Designing a minibinder for a nucleotidyltransferase domain-containing protein

The target was a nucleotidyltransferase domain-containing protein from a candidate division Zixibacteria bacterium.

Target sequence: MKTKGQNPKLLDEIVRCIAEAVHPERIILFGSRVRDKSRPDSDYDLVVVYDGPYSKRELDLKIRRLFRPPEFSLDLFILSSTEMERFKHVANTLEREVSENGIVLYG

Starting binder: MSVIDELAEIMGKYPVPKDDKSRRRLARARVLGSEGDKDMEMEAAKILMDLYKDVSEEAYERLKSIYERVAQ

Modelled complex:
């Protein structure tokens, strides 16, 4: 797998750590790093598709604790499979952007 | 019609700024609006009101009406 990110080894490690810790359905890269116009200091924009028992807030905190202190900026959105299917056809939503332009890194 | 269905309809009908900051705020509002929590629904509507206040008076007024209804 070749990514457009500034640090491909870091992205692979981020993805592996999240997958092992919370067992999501998918992890999807979106945003500027997908568009191949990312700046060196751009955030990693990740969608984690998760259908488990933790709330989105609990899961967000659990994931961010994996990377403390952070060596990178992580912009994280946690979505359910149901939300992905429901909103992927609605203009201006993250679900549509991710469905149309995202790169699946896990799942 | 649920709050998130109304918010999604507005997001689909009215244009928004395309900059990264605005896109992230839209994403946050969509997620918050689907939580079924009154405070989160109010926050979602408020975020969208801020985004639309200089873009569409019609969208802004619809969002304000939703906010006020949820706050009751």
């Amino acid at each position: 797998m070749k990514t457009k990110g500034q640090n491909p080894k870091l992205l692979d490690e981020i993805v592996r750590c999240i997958a092992e810790a919370v067992h999501p359905e998918r992890i999807i890269l979106f945003g500027s790093r997908v568009r191949d116009k990312s700046r060196p200091d751009s955030d990693y924009d990740l969608v984690v598709v998760y259908d488990g028992p933790y709330s989105k807030r609990e899961l967000d905190l659990k994931i961010r604790r994996l990377f403390r202190p952070p060596e990178f900026s992580l912009d994280l959105f946690i979505l359910s499979s149901t939300e992905m299917e429901r909103f992927k056809h609605v203009a201006n939503t993250l679900e549509r952007e991710v469905s149309e332009n995202g790169i699946v890194l896990y799942g | 019609m649920s709050v998130i269905d109304e918010l999604a309809e507005i997001m689909g009908k009215y244009p928004v700024p395309k900059d990264d900051k605005s896109r992230r705020r839209l994403a946050r509002a969509r997620v918050l609006g689907s939580e079924g929590d009154k405070d989160m629904e109010m926050e979602a509507a408020k975020i969208l009101m801020d985004l639309y206040k200089d873009v569409s008076e019609e969208a802004y007024e619809r969002l304000k009406s939703i906010y006020e209804r949820v706050a009751q």

Every structure and effect reported here comes from a model's prediction and assessment of the interface, not from measurement.

Step 1. Changing M to W at position 11 and G to V at position 12 put the binder far behind the starting design, the initial baseline, in the prediction. In the binder's first helix, M11 had rested on target T93 and made a backbone hydrogen bond to N92, while G12 grazed A91. The variant had no reliable pose. Extra bulk may have crowded this target loop, though neither edit could be singled out.

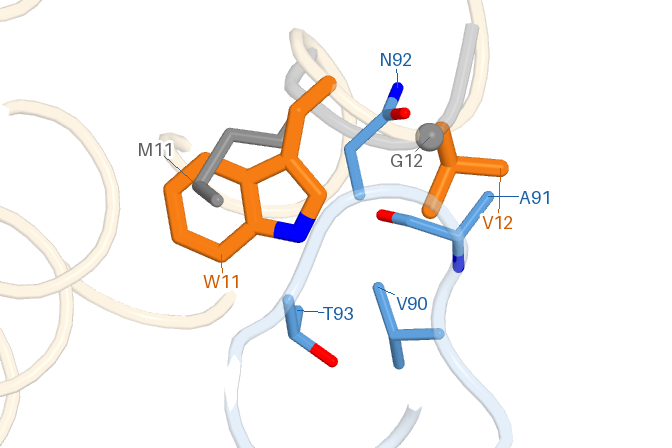
M to W at position 11 and G to V at position 12, laid onto the earlier pose near V90, A91, N92 and T93, with old side chains gray, new ones orange and target residues blue. Dashes in these pictures mark polar contacts in a single prediction; the text counts only contacts that most of the models share.

Step 2. With D to N at position 5 and R to N at position 28, the binder was predicted to bind more weakly. D5, in the first helix, had formed a salt bridge with target R86, and R28, in the second, had only brushed target F77. Removing either charge could have mattered, but the model could not place the variant with confidence.

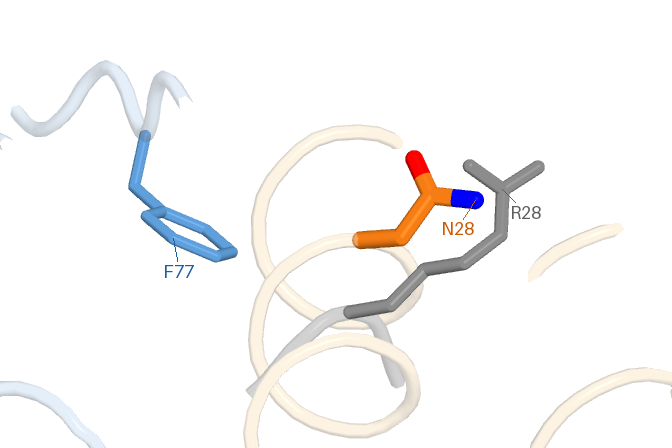
R to N at position 28, with target F77.

Step 3. D to E at position 5, on its own, made the binder much less likely to bind, by the model. Glutamate kept the charge that had paired with target R86 and added just one methylene, yet no dependable pose emerged. The contacts did not explain so large a drop.

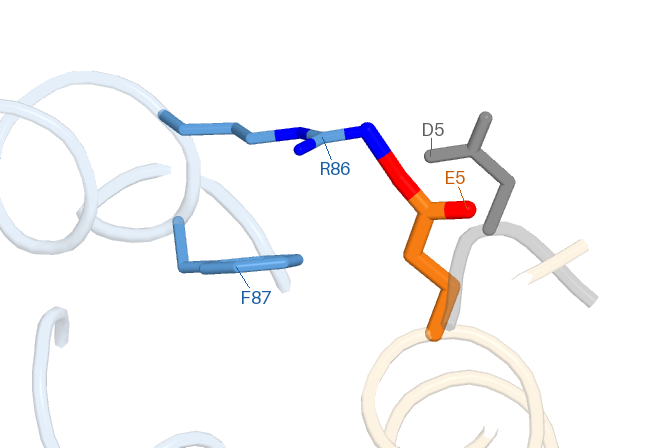
D to E at position 5, with target R86 and F87.

Step 4. The edit R to I at position 24 came out far behind in the prediction. From the second helix, R24 had reached into an acidic cluster on the target, forming salt bridges with D43, D45 and D75. Isoleucine has neither the charge nor the reach for that, which probably explains why the model no longer found a convincing pose.

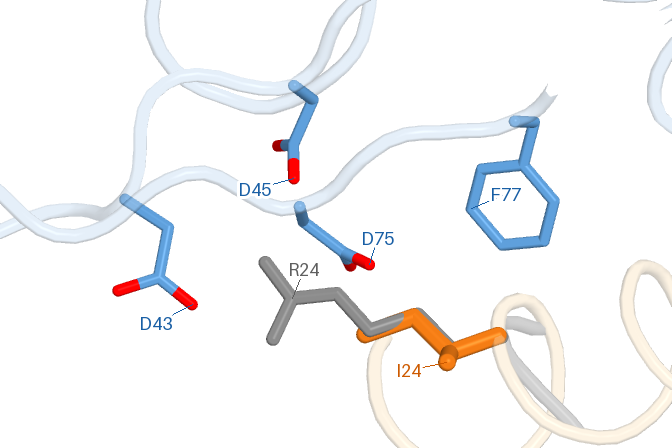
R to I at position 24, laid onto the earlier pose near target D43, D45, D75 and F77.

Step 5. After D to F at position 5, the binder was predicted to bind much more weakly, and its placement was uncertain. Phenylalanine could not replace the salt bridge to target R86. Since glutamate had also fared badly, though, lost charge could not be the whole story at this position. The starting interface may simply have been easy to upset.

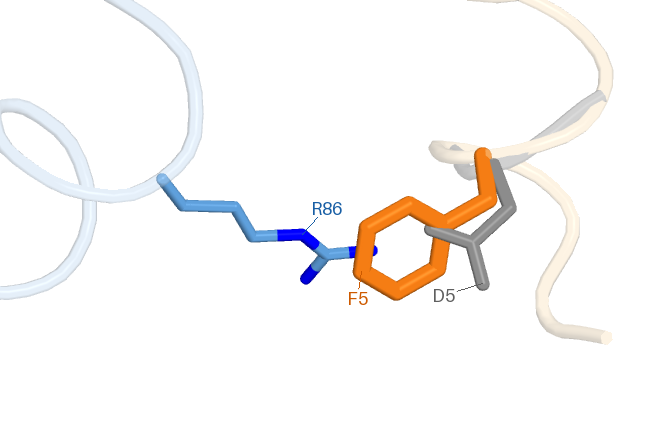
D to F at position 5, laid onto the earlier pose beside target R86.

Step 6. R to K at position 28 together with E to D at position 35 left the design behind in the prediction. Both edits kept the charge and shortened a side chain on the second helix. R28 had only skimmed target F77, whereas E35 had a salt bridge to target K56 that aspartate might struggle to reach. Without a trustworthy pose or separate edits, that remained a guess.

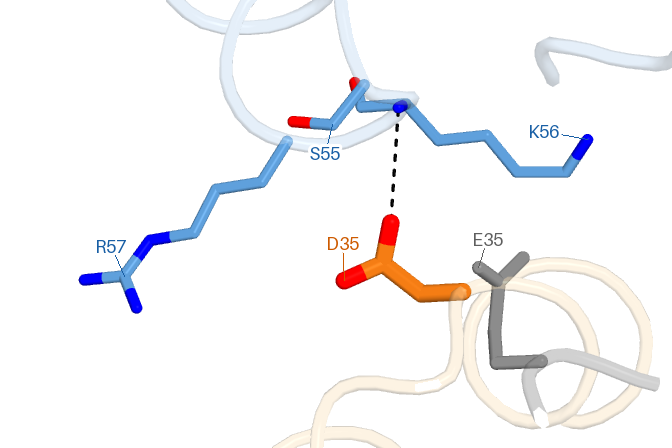
E to D at position 35, with target S55, K56 and R57.

Step 7. By the model, L to V at position 26 and R to T at position 30 made binding less likely. L26 had made only glancing contact with target N92. R30 had lain against target F87 and E95 and formed salt bridges with E83 and E95, although it sat near the like charge of K56. The variant could not be docked confidently. Short, branched threonine may have fallen short of those partners, and both new residues are poorer helix formers. The starting design remained the baseline.

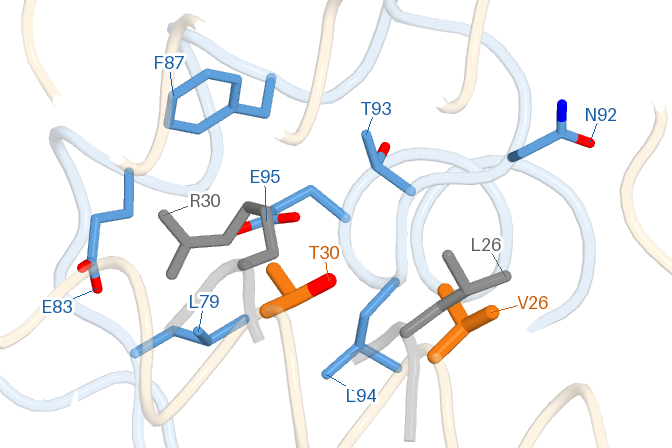
R to T at position 30 and L to V at position 26, with target L79, E83, F87 and N92 through E95.

Step 8. With A to W at position 27, the binder was predicted to bind much more tightly. The alanine, on the second helix, had touched target F77 and L94. Tryptophan kept both, extended to F30, T93 and E97, and hydrogen bonded to the backbone of N92. It seems to have filled a largely hydrophobic site that a methyl group left mostly empty. Next door, binder R28 now packed against target F77, formed a salt bridge with D75 and hydrogen bonded to the L76 backbone. Binder R23 also lost its close approach to the like-charged target R35. This variant became the baseline.

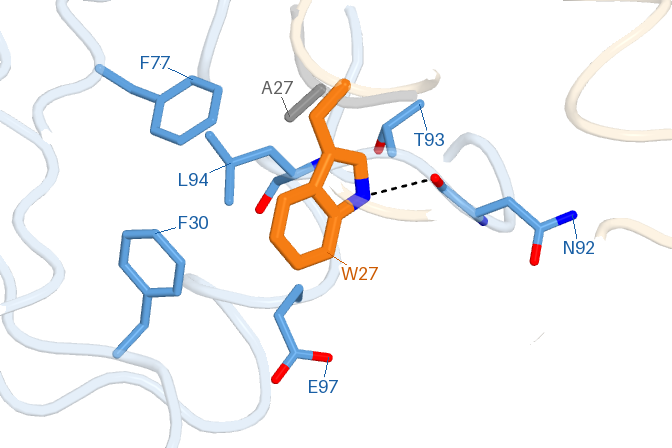
A to W at position 27, with target F30, F77, N92, T93, L94 and E97.

Step 9. The pair V to I at position 16 and R to Q at position 30 came out ahead in the prediction. In the loop after the first helix, I16 rested on target N92 as valine had. Q30 gave up arginine's salt bridges and packing, but hydrogen bonded to target E95 and the L94 backbone, and no longer put a positive charge near K56. Binder S34 gained a hydrogen bond to K56 and binder E35 packed against it, though binder R28 now lay near the positive target R64. Glutamine may have relieved repulsion while keeping a reach that threonine lacked, but I16 could also have contributed. Both edits were carried into the baseline.

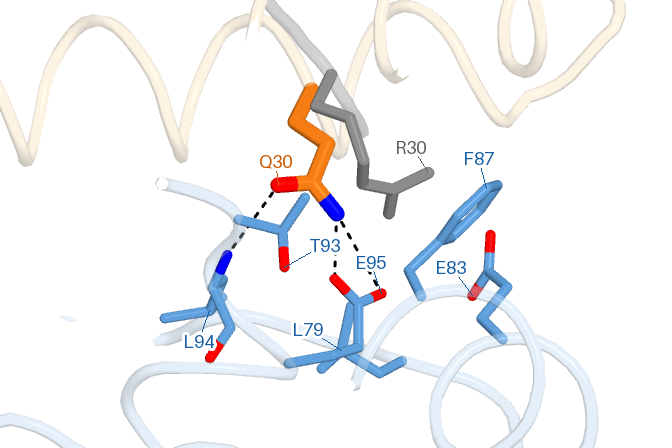
R to Q at position 30, with target L79, E83, F87, T93, L94 and E95.

Step 10. A to L at position 8 was predicted to weaken binding. Both side chains packed from the first helix onto target F87, so the larger one found no new partner. Alanine may already have filled the available room, although the contacts did not show a cause.

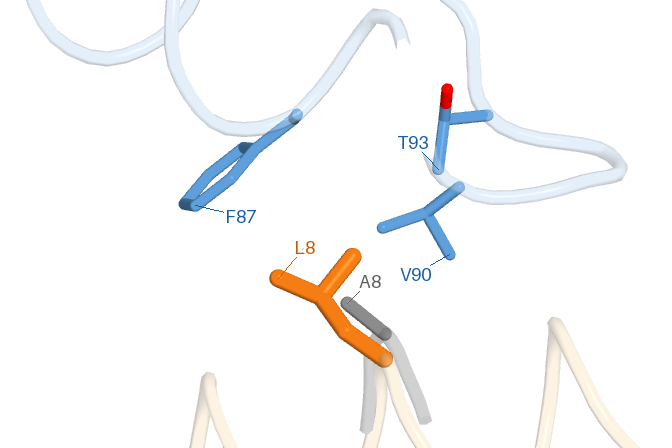
A to L at position 8, with target F87, V90 and T93.

Step 11. Combining D to E at position 5 with M to L at position 11 left the design about level in the prediction. E5 kept the salt bridge to target R86 and also packed against it. L11 retained the backbone hydrogen bond to target N92 but lost contact with T93, which binder Q30 picked up. These small exchanges gave no net benefit, and the baseline stood.

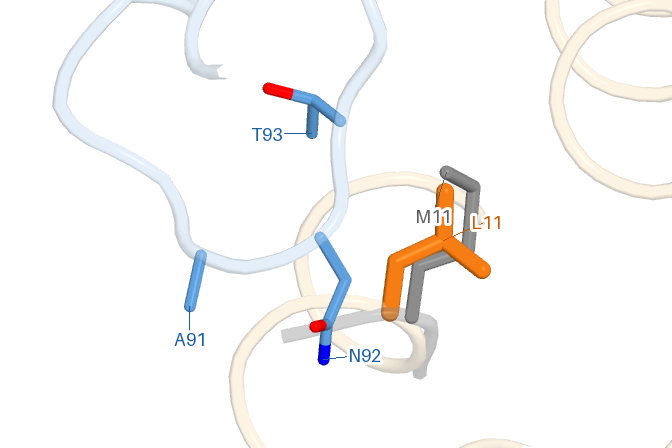
M to L at position 11, with target A91, N92 and T93.

Step 12. M to L at position 11, alone, was predicted to bind about as tightly as the baseline. Here leucine preserved both the backbone hydrogen bond to target N92 and the packing on T93. A hydrophobic side chain of similar size apparently served just as well, and the edit was not kept.

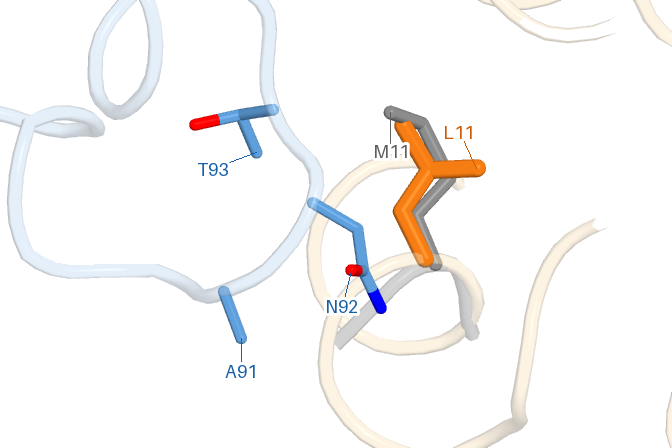
M to L at position 11 as a single edit, beside target A91, N92 and T93.

Step 13. With G to N at position 12 and E to D at position 35, the binder was far less likely to bind, by the model. Where glycine had grazed target V90 and A91, N12 packed on V90 and hydrogen bonded to the A91 backbone. Binder L26 and Q30 also gained packing on target N92 and T93, respectively. However, E35 had packed on target K56 and hydrogen bonded to the backbone of K56 and R57, and D35 held no lasting contact. Lost reach at 35 would fit step 6, and crowding at 12 would fit step 1, but neither edit was tested alone.

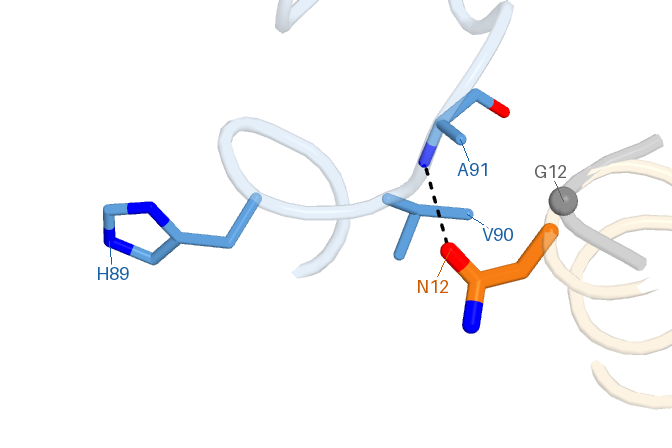
G to N at position 12, with target H89, V90 and A91.

Step 14. D to E at position 5, by itself on this baseline, made essentially no difference in the prediction and was not adopted. Glutamate again kept the salt bridge to target R86 and added packing against it. The same edit had been very costly in step 3, so the interface with I16, W27 and Q30 was perhaps secure enough to absorb a small change in geometry.

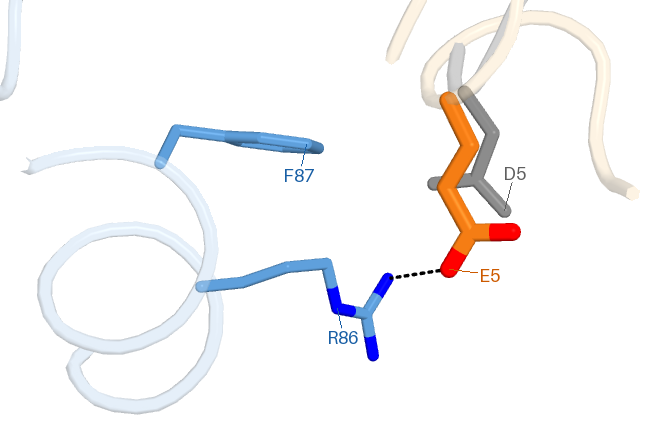
D to E at position 5, beside target R86 and F87.

Step 15. The model found binding about equally likely after D to P at position 20. This second-helix aspartate had paired with target R35 in the starting design, but had no persistent contact in the baseline, and neither did proline. With no interaction to lose, the position tolerated even this substitution, and the baseline was unchanged.

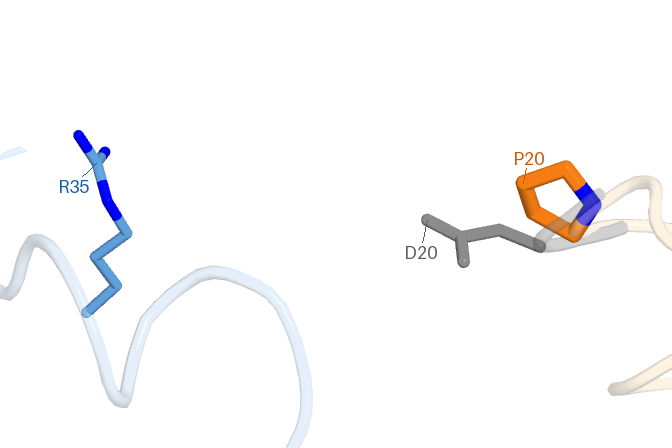
D to P at position 20, with target R35.

Step 16. Making D to E at position 5 and D to E at position 20 together brought no real change in predicted binding. E5 kept its salt bridge to target R86 and packed on R86 and F87, while E20 still found no steady partner. Binder M40, in the third helix, lost its packing on target R57. Neither edit was kept.

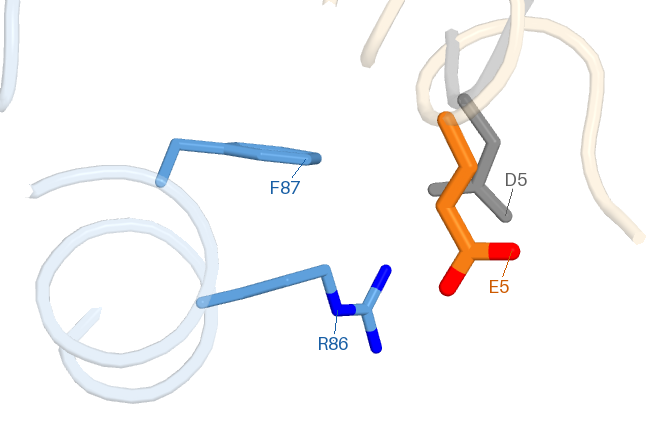
D to E at position 5, shown with target R86 and F87.

The best design was the one from step 9, carrying V to I at position 16, A to W at position 27 and R to Q at position 30. It had a confidently modelled interface and was predicted to bind much more tightly than the start.

Final binder: MSVIDELAEIMGKYPIPKDDKSRRRLWRAQVLGSEGDKDMEMEAAKILMDLYKDVSEEAYERLKSIYERVAQ

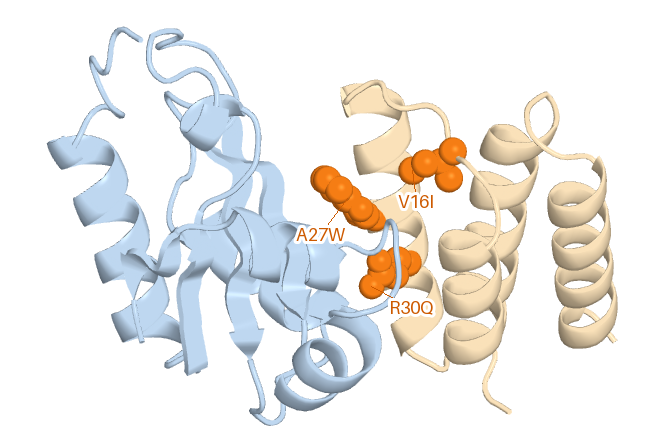
The final complex, with the target pale blue, the binder pale orange and the side chains that differ from the start as orange spheres.

For this target, the predictions favored an interface carried by the binder's second helix. The clearest preference was for tryptophan at 27, against target F30, F77 and L94, where its ring could both pack and donate a hydrogen bond. They also favored keeping arginine at 24 for the acidic D45 and D75, and the arginine at 28 shared D75 in the best model. Neutral, polar glutamine suited position 30, near target L94 and E95, although its benefit was seen only together with isoleucine at 16. Glutamate at 35 appeared to provide the reach needed for target K56 and R57.

On the first helix, the predictions favored alanine over leucine at 8, against target F87. Once the interface was established, either acid served at 5 opposite R86, either methionine or leucine served at 11, and position 20 on the second helix mattered little. They argued against isoleucine at 24 and, on the starting design, against each replacement tried at 5. Adding a side chain at 12, shortening 35 and placing threonine at 30 also looked risky, though each was seen only alongside another edit.